# Designing a minibinder against a DUF538 family protein

The target was a DUF538 family protein from Mesangiospermae.

Target sequence: MAEKEGGMVKKGHDEGLKLAVSILQKFELPQGVLPLAGVIEVGFVESTGYMWIVQEKKVEHEFKLISKLVSYDNEITGYIEKKRIKKLKGVKAKELVLWPPVSEITVDEPPTGKIHFKSLAGITKTFPVEAFA

Starting minibinder: NEEEERMEIYFELLARLYAFSKVEDDNEDIFENMKVAVKAILKLIKEEGKEDSEEYKEIKALYKELKKYIDEKDYDKARETTRKLIKIILRYLQ

Modelled complex:
């Protein structure tokens, strides 16, 4: 895939998780937004901000502080920039019986303590950043 | 009040269905959610004992068409079918 060209790649859970966490930290995003399990591979293209994450299987994670269930596909991709993930794929947040795909995650600048999840269908949900620490 | 809660669920599902129909991206998750929303609405109508209504029959038939178009990856027709579904569901709720 052309988006992955020139990317740094780490394979295996420990090295992959370390890379993913370092990317989130570098771009001032809470690491808990991507509660990864069984990581096979993580890649990052510094020039474009393209990140990909491959996990062994789909993960459903409950963020208990906000009572939200979020699913993380076996492959997650997005474009990372300061306090923002754009064109996110592989993440869905449960609403009622539905699983709308999340297309963007944004942390406020200047800080307000809030993080925003925008669905591909245009609906934005706002939560305290503490839920994702 | 159960009747008010049920109406809220209907309108929330409709609002999501409408929002999904406006997404121009051919993201498969959007279309899977369309199917789930329509199936949930069919279940609500059935639980009200209205399976014999003309609207239920029309929704069920269009739901089968929606699934077919999604399976064929004919996303334009899937969106058109969803818009038809929204109109009929609104008629049922009047």

All structures and outcomes here were computed, with effects on binding judged from predicted complexes and not from measurements.

## Helix 1 and its neighbors on helix 2

The first variant, E12Q/R16D/A19W, scored far below the starting design. It had no reliable bound pose, so only the old contacts could guide interpretation. On the binder's first helix, E12 had rested against target L96, and A19 had just grazed target A121. Binder R16 had formed a salt bridge with target E95 while lying against target L98 and I123. Aspartate could have turned that attraction into repulsion, and tryptophan may have been too bulky for position 19, but the effects could not be separated. The starting design remained the incumbent, the best so far and the parent of the next variant.

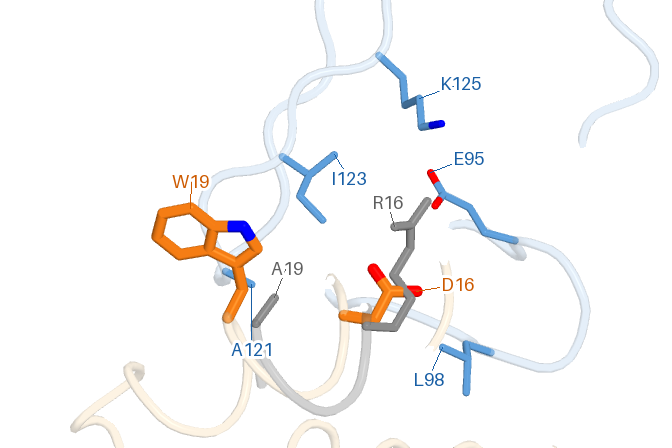
R16D and A19W near target E95, L98, A121, I123 and K125, with old side chains in gray, new ones in orange and target residues in blue. Only one of the repeated predictions is pictured each time, with dashes for its possible hydrogen bonds; some don't hold up in repeat predictions, and the text doesn't count them.

F20V/V36A was predicted to be severely damaging, and no credible complex emerged. Binder F20, on helix 1, had covered target L98, P100 and A121, while binder V36, on helix 2, had met target V97 and L98. Both mutations shortened hydrophobic side chains, plausibly leaving target L98 poorly covered from either helix. Neither was kept.

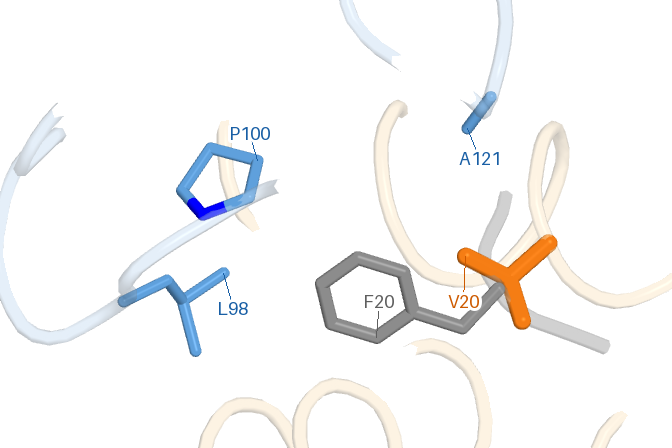
F20V beside target L98, P100 and A121.

E12L/F20A/I30T also fell far below the incumbent, without a dependable pose. Alanine removed the binder's aromatic ring at position 20, and threonine put a smaller, polar group where binder I30 had lain against target P101 and L120. Lost nonpolar surface was a reasonable explanation, although the part played by leucine at binder position 12 remained unknown.

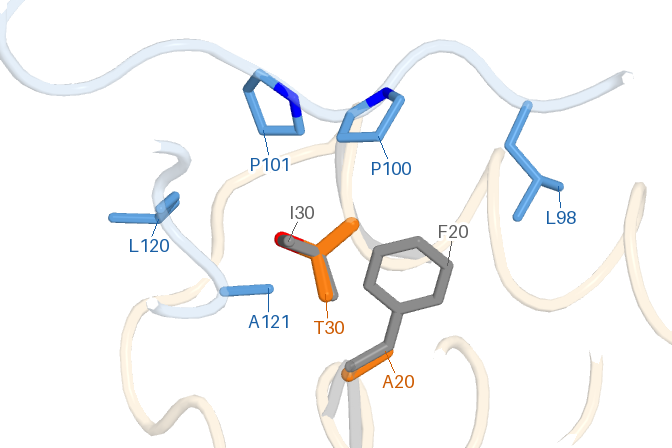
F20A and I30T laid onto the earlier design's pose, with target L98, P100, P101, L120 and A121.

## The target's L96–L98 stretch and its surroundings

L13Y was predicted to improve binding. On helix 1, the binder's leucine had touched target L96 and L98; tyrosine kept both and also reached V97. Its broad ring probably covered this hydrophobic loop more fully, outweighing a lost contact between binder D25 and target L120. As the only mutation, L13Y could take the credit, and the variant became the incumbent.

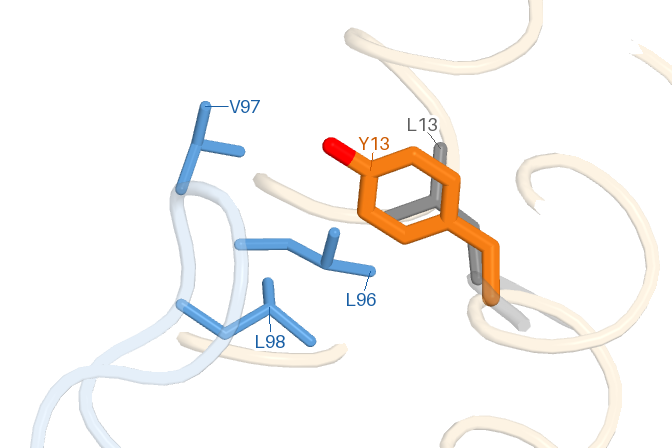
L13Y alongside target L96, V97 and L98.

N27F/V36E/A37V was predicted to impair binding greatly, and the binder could not be placed with confidence. In the incumbent, binder loop residue N27 touched target L120, binder V36 met target V97 and L98, and binder A37 sat against target L98. Glutamate would have brought a charge to a nonpolar surface, where shedding water is costly. The larger side chains at positions 27 and 37 might also have caused crowding. All three mutations were discarded.

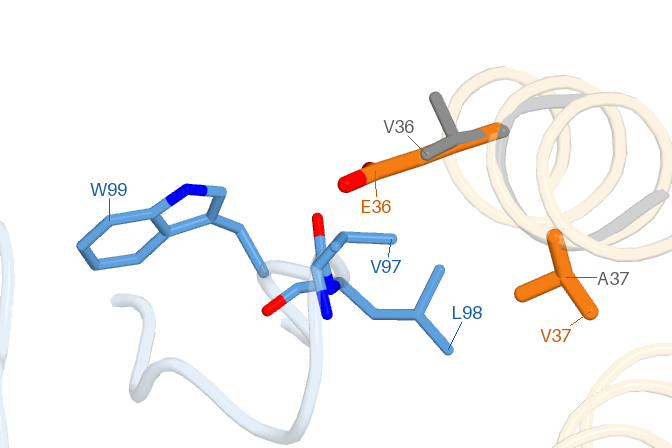
V36E and A37V superimposed on the earlier design's pose, near target V97, L98 and W99.

Y13L/F20K scored far below the incumbent and gave no trustworthy pose. Restoring the binder's leucine gave up the tyrosine that spanned target L96, V97 and L98. It also made this variant simply the starting design with F20K. Since the starting design did have a defined pose, lysine was the likely reason for losing it: a flexible, charged chain would be a poor replacement for a ring lying on target L98 and A121.

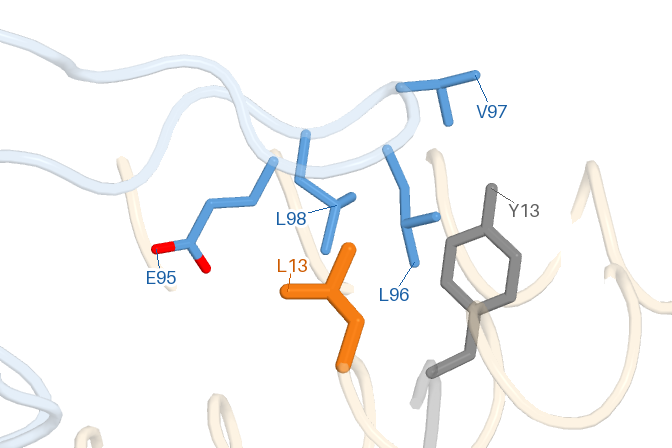
Y13L placed on the earlier design's pose, with target E95, L96, V97 and L98.

For R16D/F20W, the prediction was again heavy damage, with no convincing bound arrangement. Aspartate once more replaced the binder arginine that paired with target E95. Tryptophan preserved aromatic character at binder position 20, but may not have fitted against target L98 and A121. Either mutation could have been responsible, so this did not establish that tryptophan alone was unsuitable.

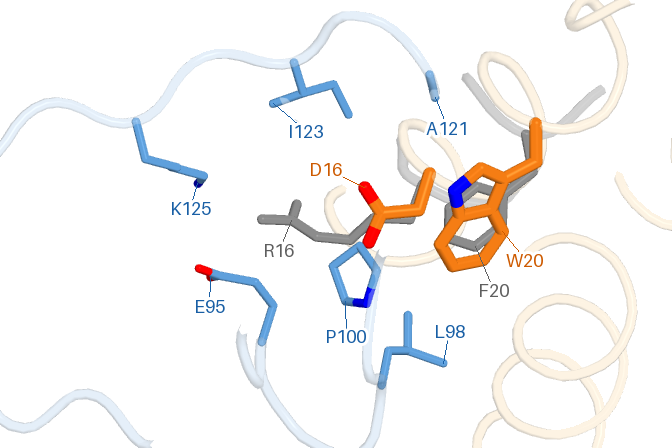
R16D and F20W near target E95, L98, P100, A121, I123 and K125.

R16H/V36T was predicted to be strongly advantageous. Binder R16 had paired with target E95 and touched L98, but had also placed its positive charge near target K125. Histidine gave up the salt bridge and nestled against target E95, L98 and I123 without that repulsion. Threonine, similar in shape to valine, retained the binder's contacts with target V97 and L98. Elsewhere, binder A19 settled against target A121, and binder E12 touched target L96, though it also approached the like-charged target E95.

A compact, largely neutral ring may have suited position 16 better than arginine, but neither mutation was tested alone. The salt bridge from that position was evidently dispensable. Both mutations joined Y13 in the new incumbent.

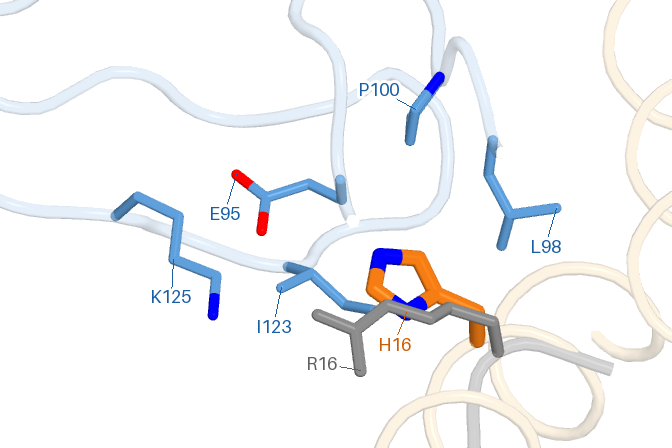
R16H among target E95, L98, P100, I123 and K125.

## Around target L120–I123 and the start of helix 1

F20D/V23A/I30Y scored below the incumbent. Binder F20 had lain against target L98 and A121, whereas aspartate only brushed A121. Shortening binder loop residue V23 removed its contact with target A121. Tyrosine at binder position 30 touched target L120 and A121 but no longer P101. Although binder H16 gained target P100, binder D29 lost its packing against target K92, as did binder N33 against target W99. The losses suggested a loosened fit along both helices, and the variant was dropped.

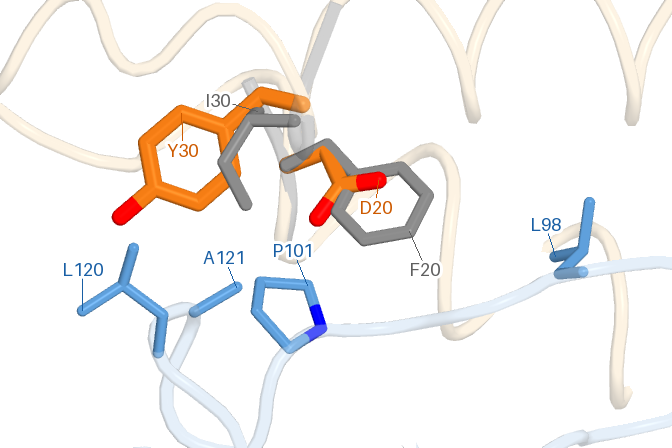
I30Y and F20D with target L98, P101, L120 and A121.

Y13R/A19L was predicted to impair binding substantially. Where the binder's tyrosine had spanned target L96, V97 and L98, arginine made only a glancing contact with V97. Leucine at binder position 19 kept target I123 but lost A121, and binder H16 lost its contact with target E95. Binder V23 and D25 picked up target L120, while binder D29 came near the like-charged target D73. Uncovering the hydrophobic loop seemed the likeliest cause, though A19L may have contributed.

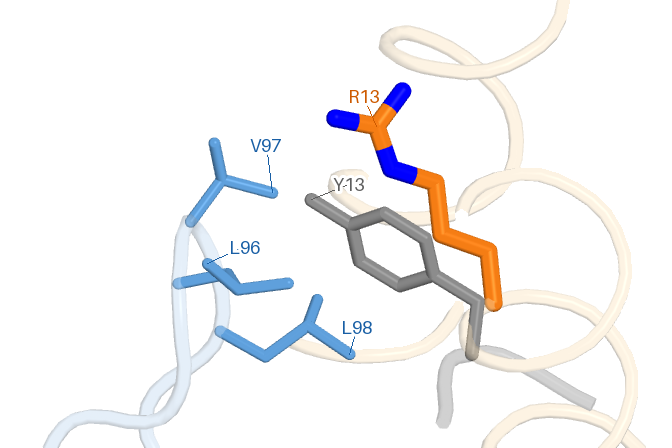
Y13R next to target L96, V97 and L98.

E24K was predicted to be tolerated, scoring about level with the incumbent. Neither glutamate nor lysine at this binder loop position made a persistent target contact, which probably explained why reversing the charge mattered so little. It was not carried forward.

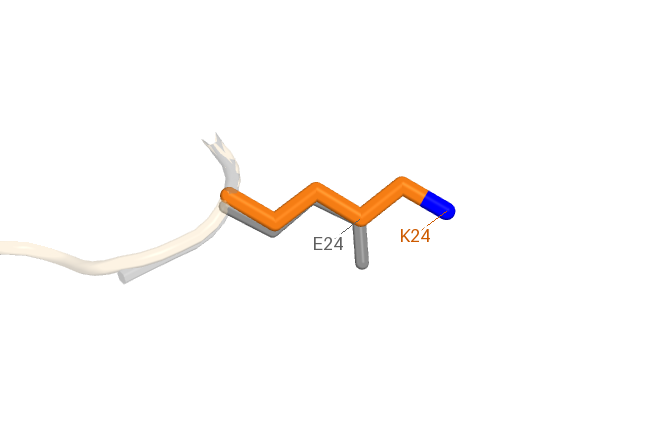
E24K, with no target residue close enough to be drawn.

I9V/Y13E scored far below the incumbent. At binder position 9, isoleucine and valine both only skimmed target L96. Glutamate at binder position 13 still touched target L96 and L98 but lost V97. Binder A19 also lost target A121, and the salt bridge between binder D29 and target K92 disappeared. Glutamate reached the same target residues as the original leucine, a reminder that touching a surface does not mean suiting it. Together with the arginine variant, this suggested that charge of either sign was unwelcome at position 13.

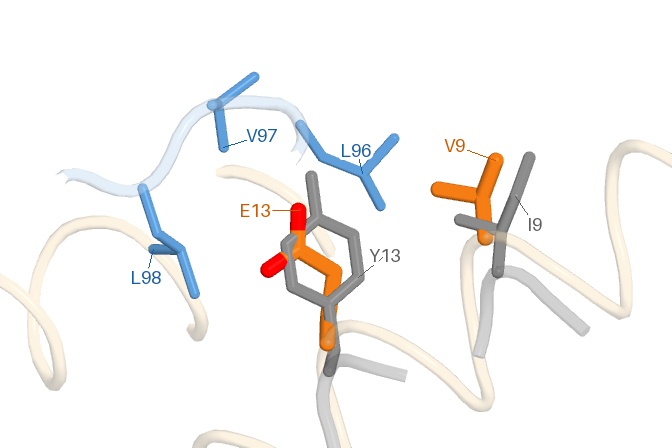
Y13E and I9V near target L96, V97 and L98.

A19Q/F20I was predicted to be highly damaging. Glutamine retained the contacts of binder A19 with target A121 and I123, though with a larger, polar group. Isoleucine at binder position 20 lost target L98 and scarcely reached A121, while binder D25 gained target L120. Hydrophobicity alone therefore seemed insufficient at position 20, where phenylalanine's reach and flat shape probably mattered. A cost from glutamine could not be excluded.

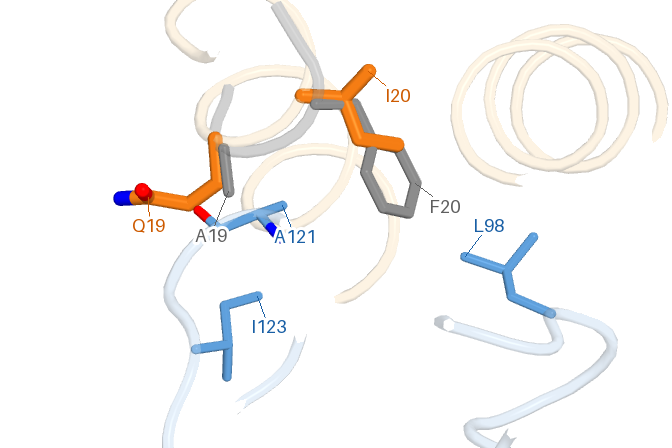
A19Q and F20I beside target L98, A121 and I123.

E5R left predicted binding essentially unchanged. This position, early in the binder's first helix, had no stable target contact with either side chain, so the new charge apparently found no partner. The incumbent stayed as it was.

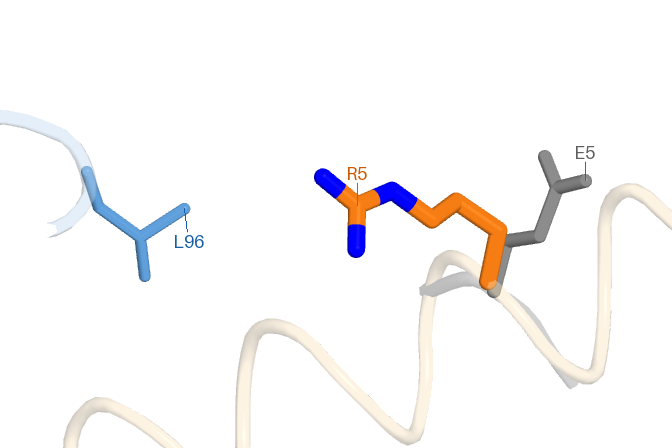
E5R with target L96.

## Charged residues bordering the hydrophobic surface

N27V/D29N was predicted to impair binding. Valine lost the contact that binder N27 had made with target L120. On helix 2, binder D29 had rested against target K92 and P101 and formed a salt bridge with K92; neutral asparagine lacked the bridge and only grazed both residues. New contacts from binder F20 to target P100, and from binder V23 and D26 to target L120, did not compensate. The charge pair probably helped hold this edge, although N27V might have shared the blame.

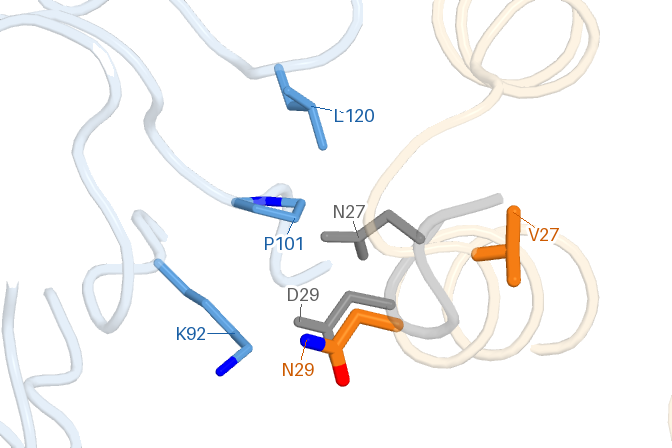
D29N and N27V near target K92, P101 and L120.

E12R/A15I/I86V scored above the incumbent and replaced it. Binder E12 had formed a salt bridge with target K125 but sat close to the negative target E95. Arginine exchanged that mixed arrangement for a salt bridge with E95 and kept the contact with target L96. Binder position 15 only brushed target I123 before and after, and position 86, on helix 4, had no lasting target contact in either form. Binder F20 also gained target P100, and binder V23 gained target L120. E12R offered the clearest chemical explanation, but its contribution was not isolated.

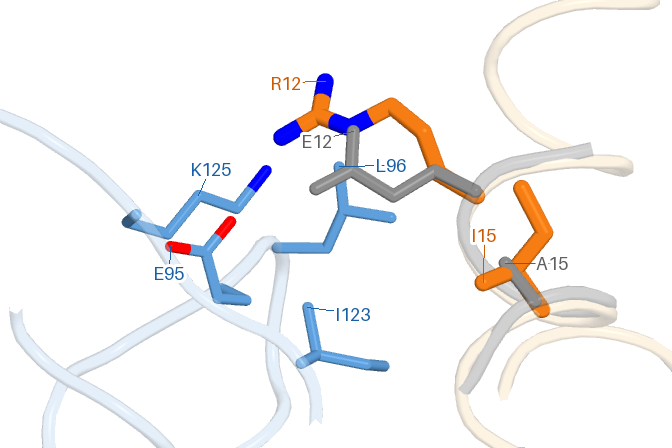
E12R and A15I with target E95, L96, I123 and K125.

## The assembled interface

That variant was the best overall. It carried E12R/L13Y/A15I/R16H/V36T/I86V, scored far above the starting design and had a confidently predicted interface.

Final minibinder: NEEEERMEIYFRYLIHLYAFSKVEDDNEDIFENMKTAVKAILKLIKEEGKEDSEEYKEIKALYKELKKYIDEKDYDKARETTRKLVKIILRYLQ

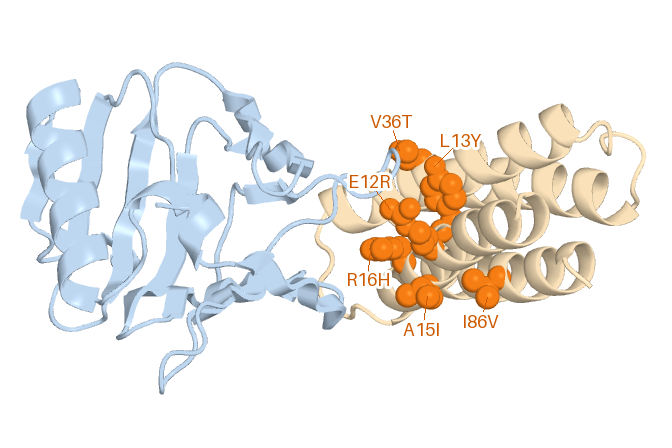
The whole final complex, with the target in pale blue, the binder in pale orange and side chains that differ from the start as orange spheres.

## What the target wants from a binder

The predictions favored close, mostly nonpolar coverage of the target's L96–P101 loop and the neighboring L120, A121 and I123. Target L98 was central, met by binder Y13, H16, F20, T36 and A37. On helix 1, the preferred side chains were rings: tyrosine at 13, phenylalanine at 20 and, with less direct evidence, histidine at 16. The best design kept small residues at binder positions 19 and 37, threonine at 36, and branched hydrophobic residues at 23 and 30, where they met target L120. Binder N27 also touched L120, and binder N33 lay against target W99 and hydrogen-bonded to its backbone.

At the edges, the predictions favored complementary charges, with binder R12 facing target E95 and binder D29 facing target K92. Charge reversals at binder positions 5 and 24 made little difference.

They disfavored charged residues at binder positions 13, 20 and 36, aspartate at 16, enlargement of A19, and every replacement tried for F20. Most of these warnings came from combined mutations, so they were firmest where the pattern recurred, above all for keeping Y13 and F20 against the target's hydrophobic loop.